# A helical minibinder against a bacterial ArsR-type domain

The starting design is a minibinder of 74 residues that lays its second and third helices against a largely helical target, a bacterial HTH arsR-type domain-containing protein. All structures here are computed rather than measured, and each reported effect rests on a score given to the predicted interface.

Target sequence: MGKKVRSFERIFKSLGNPVRLHILKEISQEPICVSNIAKRLKISNPLTSHHIKILERENLVIRTKEGVYVRYVLNKEGFDALVVNFYKYLGIEMEIENIPKFLRTIKGIEDFLTKQPKLK

Starting binder: DPEFLLKIPEELIEEAKKELEELKENGNSEIKEIIKKLLGQILTIVLRVVILDDDEKKIVKIFNDMKKIIKELD

Backbone model:
């Protein structure tokens, strides 16, 4: 409904959690189900499912069905949209070389980093 | 393992903190704009790094610092 300051506070709180960051990393490597994530993180299935539900609410992961199995993958469009919406929230123009499509590749990250000379 | 990737958002956070101190002393609207641009760059880089780097504590700190800086801009 409304796009409020509270929305970005919620999103940053959702991403500012070490368990959820670890879950995101596992999901980024391959489509993976709750039980395998829980095993790798050494936490319970209900707790893992809880964290994944938060990430899904933020549009950062997508569930897929594979027969009877439910697996999760990254929602790369959701990550891109998060950046676009943040620039809009701040009321500033997004620089064209920072266009989110390169967020999906390691090469795009490396190219972006080489344009930040004070970090060389 | 790209340790290099976390250095950039960490340095941008420190730059934003310096500009925030300048804003408190001077109240200059140009400084506010600089801080907003830094926040946008930080988010753009950090979202790429969250899936690449194992240092979750540093990433959590970056998000917490961003939240704090945004709060102080209001």
């Amino acid at each position: 409904m409304g796009k409020k300051v509270r929305s970005f506070e919620r999103i940053f709180k959702s991403l500012g959690n070490p368990v959820r960051l670890h879950i995101l990393k596992e999901i980024s490597q391959e489509p993976i189900c709750v039980s395998n994530i829980a095993k790798r993180l050494k936490i319970s299935n209900p707790l893992t499912s809880h964290h994944i539900k938060i990430l899904e609410r933020e549009n950062l992961v997508i569930r897929t069905k594979e027969g009877v199995y439910v697996r999760y993958v990254l929602n790369k469009e959701g990550f891109d949209a998060l950046v676009v919406n943040f620039y809009k929230y701040l009321g500033i123009e997004m620089e064209i070389e920072n266009i989110p499509k390169f967020l999906r590749t390691i090469k795009g990250i490396e190219d972006f980093l080489t344009k930040q000379p004070k970090l060389k | 393992d790209p340790e290099f990737l976390l250095k950039i958002p960490e340095e941008l956070i420190e730059e934003a903190k310096k500009e925030l101190e300048e804003l408190k002393e001077n109240g200059n609207s140009e400084i506010k704009e600089i801080i907003k641009k830094l926040l946008g760059q930080i988010l753009t880089i950090v979202l790429r790094v969250v899936i690449l780097d194992d240092d979750e504590k540093k990433i959590v700190k970056i998000f917490n610092d961003m939240k704090k800086i945004i709060k102080e801009l209001d």

The binder's Leu39, Leu43, Leu47, Phe63, Met66 and Ile70 cover a hydrophobic surface that includes the target's Phe12, Phe79, Leu82 and Phe86. To one side, the binder's Asp54 forms a salt bridge with the target's Lys25. Each variant carries one or two swaps in the binder and is compared with the parent, the best design up to that point.

## The start of helix 3 and the middle of helix 2

The first variant changes glutamate 56 to leucine and asparagine 64 to glutamine. Glu56 lies against the target's Pro18, Leu21 and His22 and hydrogen-bonds to the His22 backbone, while Asn64 has no stable partner. The predicted effect is strongly negative, and the binder cannot be placed reliably. Leucine cannot make a side-chain hydrogen bond, which may matter, although the two swaps are not separated here.

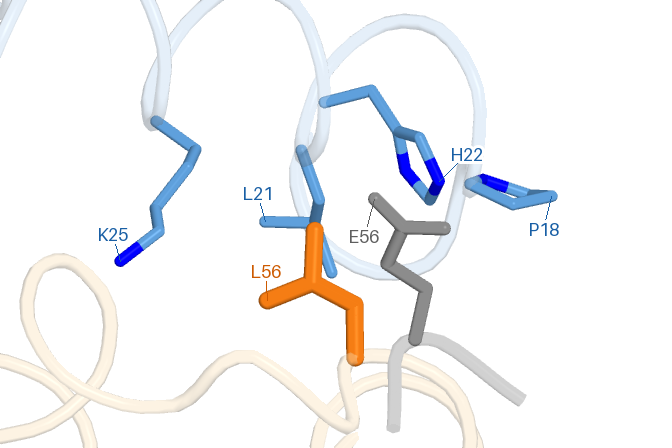
Glutamate 56 to leucine near the target's Pro18, Leu21, His22 and Lys25, with the old side chain gray, the new one orange and target residues blue. Dashes in these pictures mark polar contacts in a single prediction; only those that persist from model to model count as bonds in the text.

Glutamate 56 to leucine appears again, now with arginine 48 to lysine. Arg48 rests against the target's Phe102, Leu103 and Ile109. This pair is predicted to destabilize the complex greatly, leaving the binding arrangement uncertain. Lysine keeps the charge but lacks arginine's flat guanidinium group; the swap at 56 could equally account for the loss.

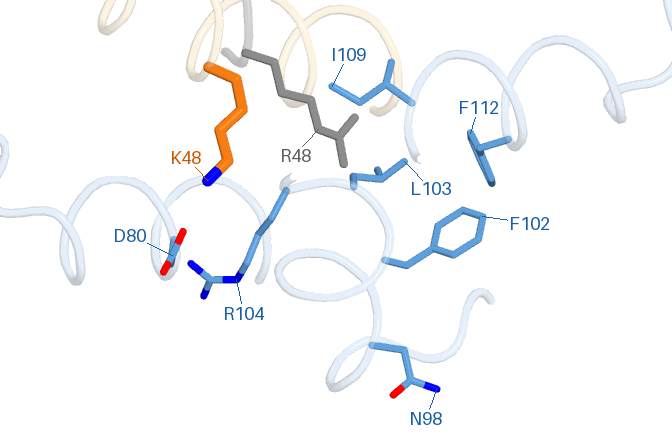
Arginine 48 to lysine among the target's Phe102, Leu103, Arg104 and Ile109.

The next variant combines arginine 48 to valine with glutamate 11 to aspartate, a helix 1 position without lasting target contact. It is far inferior by the score and yields no dependable placement. Valine probably cannot reach the patch that arginine covers, though aspartate could also weaken helix 1.

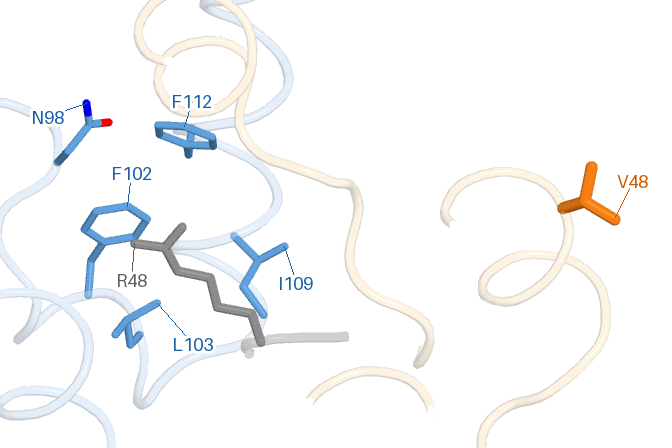
Arginine 48 to valine, laid onto the parent's pose, with the target's Phe102, Leu103 and Ile109.

Arginine 48 to glutamate and glutamate 56 to arginine together reverse the charges at both contact sites. The predicted effect is again severely negative, with no trustworthy model of the complex. Arg56 might be repelled by the target's nearby Lys25, but neither swap can be blamed individually.

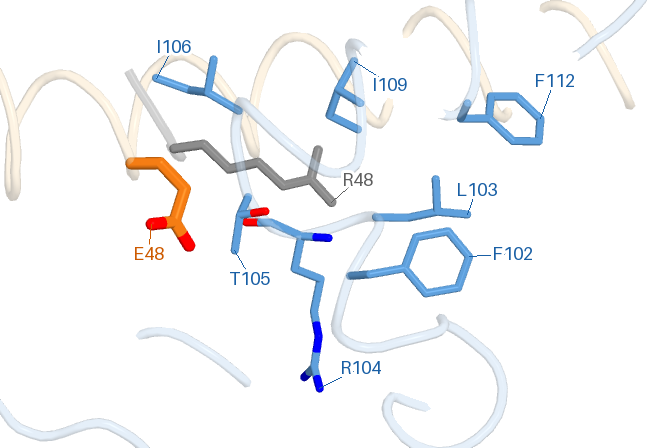
Arginine 48 to glutamate beside the target's Phe102, Leu103, Arg104 and Ile109.

## Along helix 2 and into the following loop

Lysine 36 to glutamate alters a residue that leans on the target's Leu90 and Ile92 and hydrogen-bonds to the Leu90 backbone. The swap is predicted to destabilize the complex. Glu36 still touches both side chains but loses the hydrogen bond, presumably because a carboxylate cannot donate to a backbone carbonyl. A new bond from the binder's Glu56 to the target's His22 does not compensate.

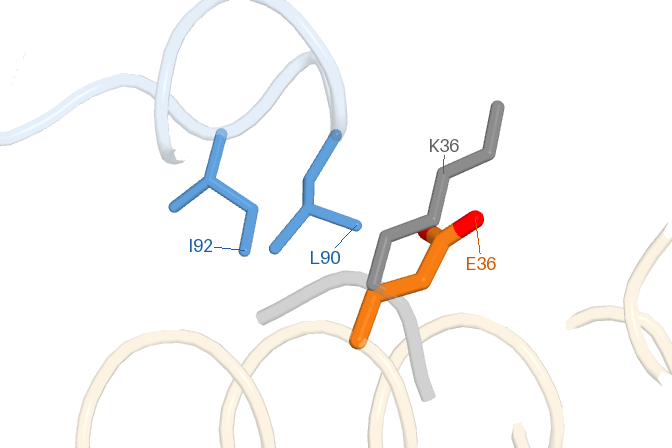
Lysine 36 to glutamate next to the target's Leu90 and Ile92.

In the loop, aspartate 53 to tryptophan accompanies aspartate 54 to tryptophan. Asp53 only grazes the target's Lys25, whereas Asp54 makes the salt bridge to it. By the score this variant is much inferior, and its position on the target is unresolved. Losing the charge pair and crowding a short loop with two large rings are both plausible causes.

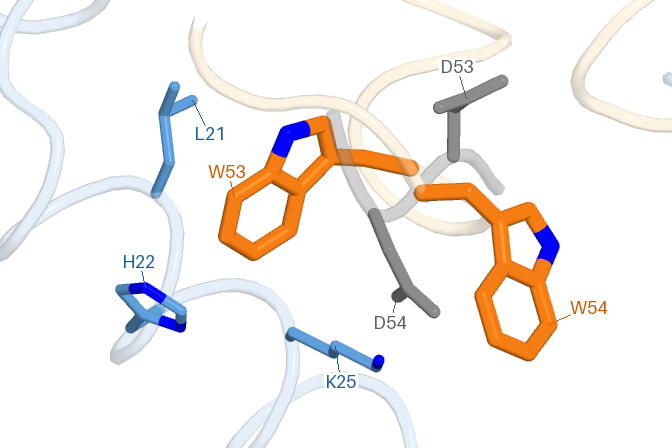
Aspartates 53 and 54 to tryptophan near the target's Leu21, His22 and Lys25.

Another variant takes threonine 44 to glycine and aspartate 53 to serine. Thr44 lightly contacts the target's Val83, Tyr87 and Leu103, and Asp53 sits at the margin of its Lys25. A large negative effect is predicted. Of these target residues, Gly44 brushes only Tyr87 and Ser53 stays near Lys25, while the binder's Lys36 loses its backbone hydrogen bond and its contact with the target's Ile92. Glycine may loosen helix 2, although the serine could contribute.

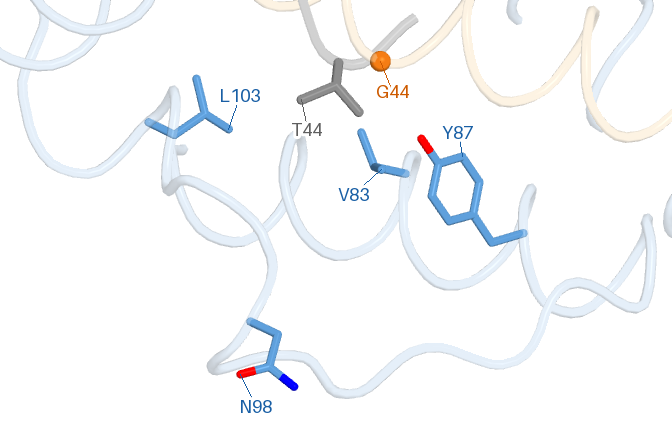
Threonine 44 to glycine facing the target's Val83, Tyr87, Asn98 and Leu103.

## The C-terminus and the face of helix 3

Aspartate 74 to asparagine changes the last residue, which makes glancing contact with the target's Val5 and Tyr89. The variant is inferior by the score. Asn74 gains a hydrogen bond to Tyr89, so the contacts do not explain the result.

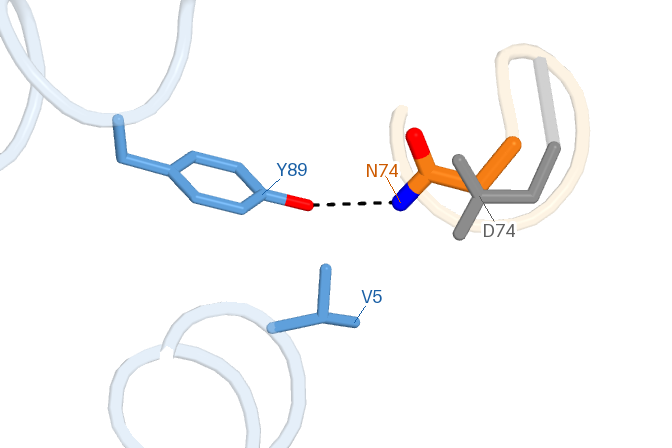
Aspartate 74 to asparagine beside the target's Val5 and Tyr89.

Lysine 67 to alanine shortens a side chain that skims the target's Glu9, Phe12 and Lys13. This swap is predicted to stabilize the complex, and the variant becomes the parent. Ala67 fits against Glu9 and Lys13. The binder's Asn64 gains a hydrogen bond to the target's Gly16 backbone, Lys71 reaches its Glu9 and Leu43 its Val83, although Phe63 leaves Gly16. Removing a long, positive side chain near the target's Lys13 probably lets the helices settle closer.

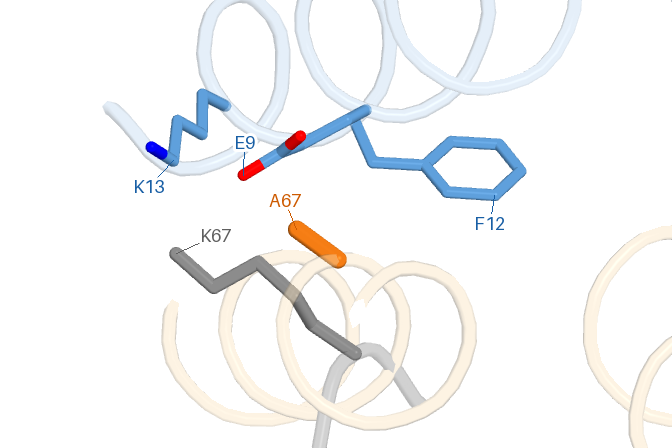
Lysine 67 to alanine opposite the target's Glu9, Phe12 and Lys13.

On this parent, glutamate 56 to leucine is joined by phenylalanine 63 to tryptophan. Here Glu56 contacts the target's His22, and Phe63 its Phe12 and Leu15. The predicted effect is sharply negative, and no reliable arrangement emerges. Tryptophan may be too large, but every variant containing Leu56 has behaved this way.

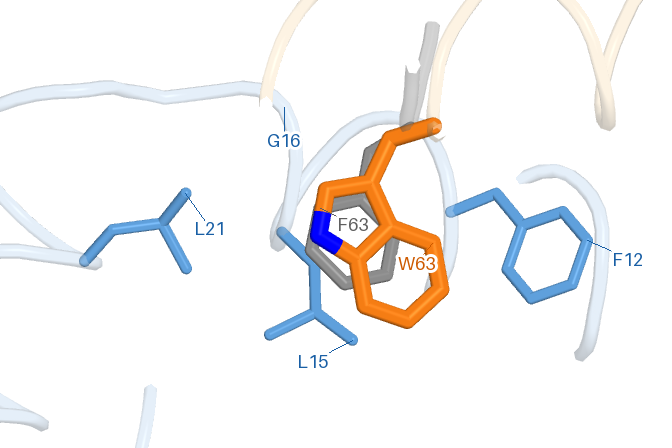
Phenylalanine 63 to tryptophan near the target's Phe12, Leu15, Gly16 and Leu21.

Valine 60 to lysine replaces the residue that covers the target's Gly16, Asn17 and Pro18. Its predicted effect is negative. Lys60 retains Gly16 and Pro18 but not Asn17; the binder also loses the Asn64 hydrogen bond and the contact of Asp74 with the target's Val5. A long, charged side chain seems to fit poorly so close to the target's backbone.

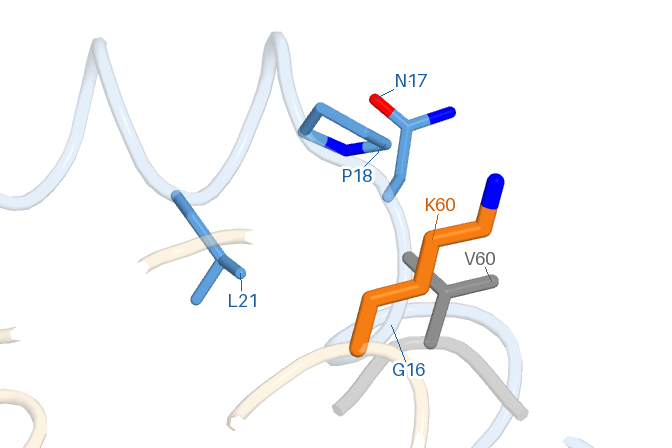
Valine 60 to lysine over the target's Gly16, Asn17 and Pro18.

## Contacts across the three helices

Arginine 48 to tyrosine is paired with phenylalanine 63 to tyrosine. In this parent Arg48 just reaches the target's Ile106 and Ile109, and Phe63 lies against its Phe12 and Leu15. The pair is predicted to destabilize the complex. Tyr48 nevertheless meets the target's Phe79, Val83 and Leu103 and hydrogen-bonds to its Asp80, while Tyr63 adds Gly16. Farther along, the binder's Ile70 and Asp74 lose the target's Tyr89 and Val5, respectively, suggesting that local gains cost contact at the end of helix 3.

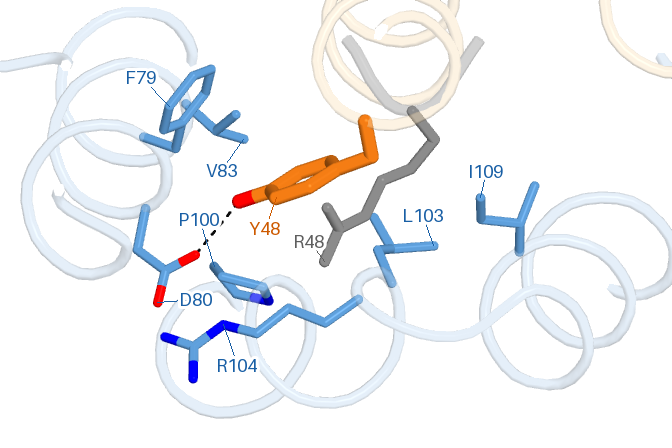
Arginine 48 to tyrosine among the target's Phe79, Asp80, Val83, Leu103 and Ile109.

Aspartate 1 to leucine comes with glutamate 33 to arginine. Asp1 has no regular partner, and Glu33 is marginally in touch with the target's Ile92. The predicted effect is neutral, so the parent stays. Neither new residue makes a persistent contact, as befits peripheral positions.

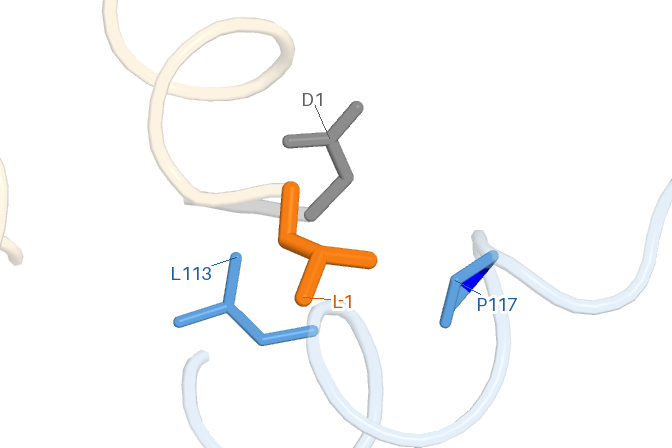
Aspartate 1 to leucine, with the parent laid onto the new pose, and the target's Leu113 and Pro117.

The following variant changes isoleucine 51 to threonine and valine 60 to alanine. Ile51 contacts the target's Ser28 and Leu74, and Val60 the stretch from its Gly16 to Pro18. Superior by the score, this variant is carried forward with both swaps. Thr51 keeps only Ser28, while Ala60 keeps all of valine's partners. The binder's Glu15 gains a salt bridge to the target's Lys118, Val50 shifts from its Leu21 to Leu24, and Arg48 approaches its like-charged Arg104. Smaller side chains may allow closer seating, but neither swap can claim the gain alone.

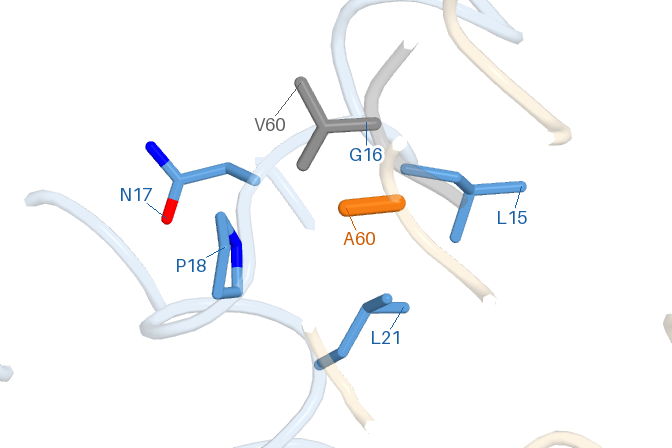
Valine 60 to alanine against the target's Gly16, Asn17 and Pro18.

Glutamine 41 to methionine replaces a residue hydrogen-bonded to the target's Gln116. The score is essentially unchanged, and the parent is retained. Met41 instead contacts the target's Phe112 and Leu119, apparently an even trade of polar for hydrophobic contact.

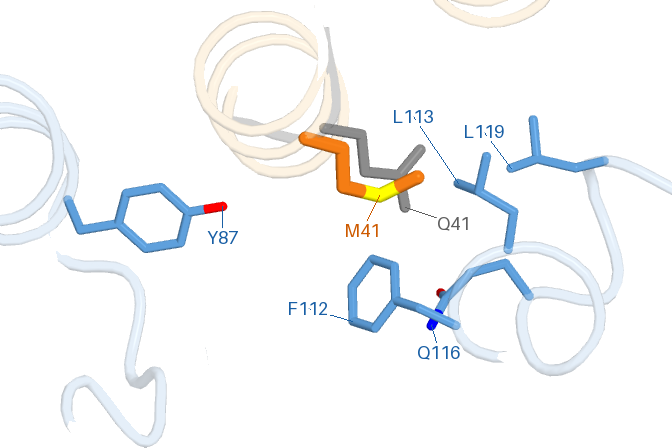
Glutamine 41 to methionine near the target's Phe112, Gln116 and Leu119.

Asparagine 64 to glutamine is now tested alone, with Asn64 touching the target's Gly16 and bonded to its backbone. The swap is predicted neither to stabilize nor to destabilize the complex appreciably, and is not kept. Gln64 preserves both interactions, although the binder's Thr44 loses a hydrogen bond to the target's Tyr87 and Ile45 loses its contact with the target's Leu113. This tolerance points to Leu56 as the likelier problem in the first variant, albeit on a different parent.

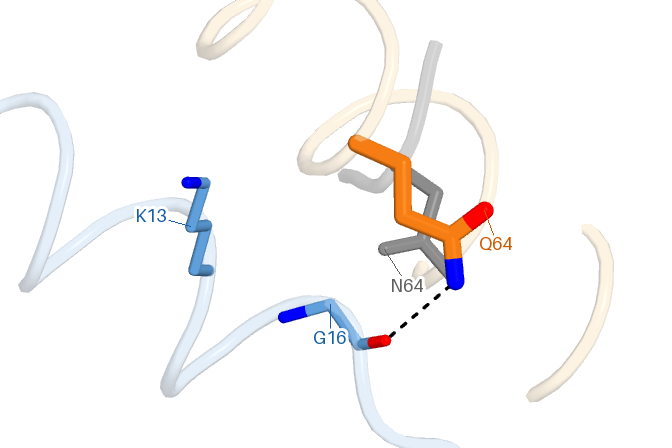
Asparagine 64 to glutamine beside the target's Lys13 and Gly16.

## What the target asks of a binder

The best design carries isoleucine 51 to threonine, valine 60 to alanine and lysine 67 to alanine. It is far superior to the start by the score, and its interface is predicted with confidence.

Final binder: DPEFLLKIPEELIEEAKKELEELKENGNSEIKEIIKKLLGQILTIVLRVVTLDDDEKKIAKIFNDMAKIIKELD

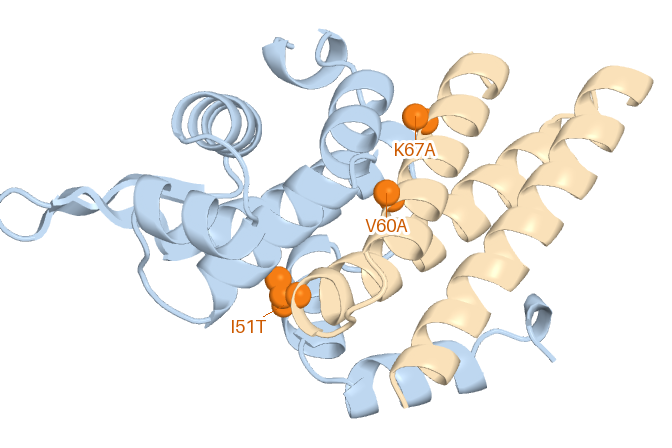
The final complex, with the target pale blue, the binder pale orange and the side chains that differ from the start as orange spheres.

The predictions favor a hydrophobic center, with the binder's Leu39, Leu43, Leu47, Phe63, Met66 and Ile70 covering the target's Phe12, Phe79, Leu82 and Phe86. Where helix 3 crosses the target from Glu9 to Pro18, they favor small side chains: alanine at binder position 67 and, in combination with Thr51, at 60. Either amide serves at 64 to bond with the target's Gly16, and position 41 accepts glutamine or methionine.

Around this center, the models favor keeping the binder's Lys36 by the target's Leu90, Asp54 by its Lys25, Glu56 by its His22 and Arg48 by its Leu103, although the last three were only changed alongside other swaps. They disfavor lysine at binder positions 60 and 67, glutamate at 36 and asparagine at 74. On evidence from paired swaps alone, they also argue against leucine at 56, glycine at 44, tryptophans in the loop and larger rings at 63.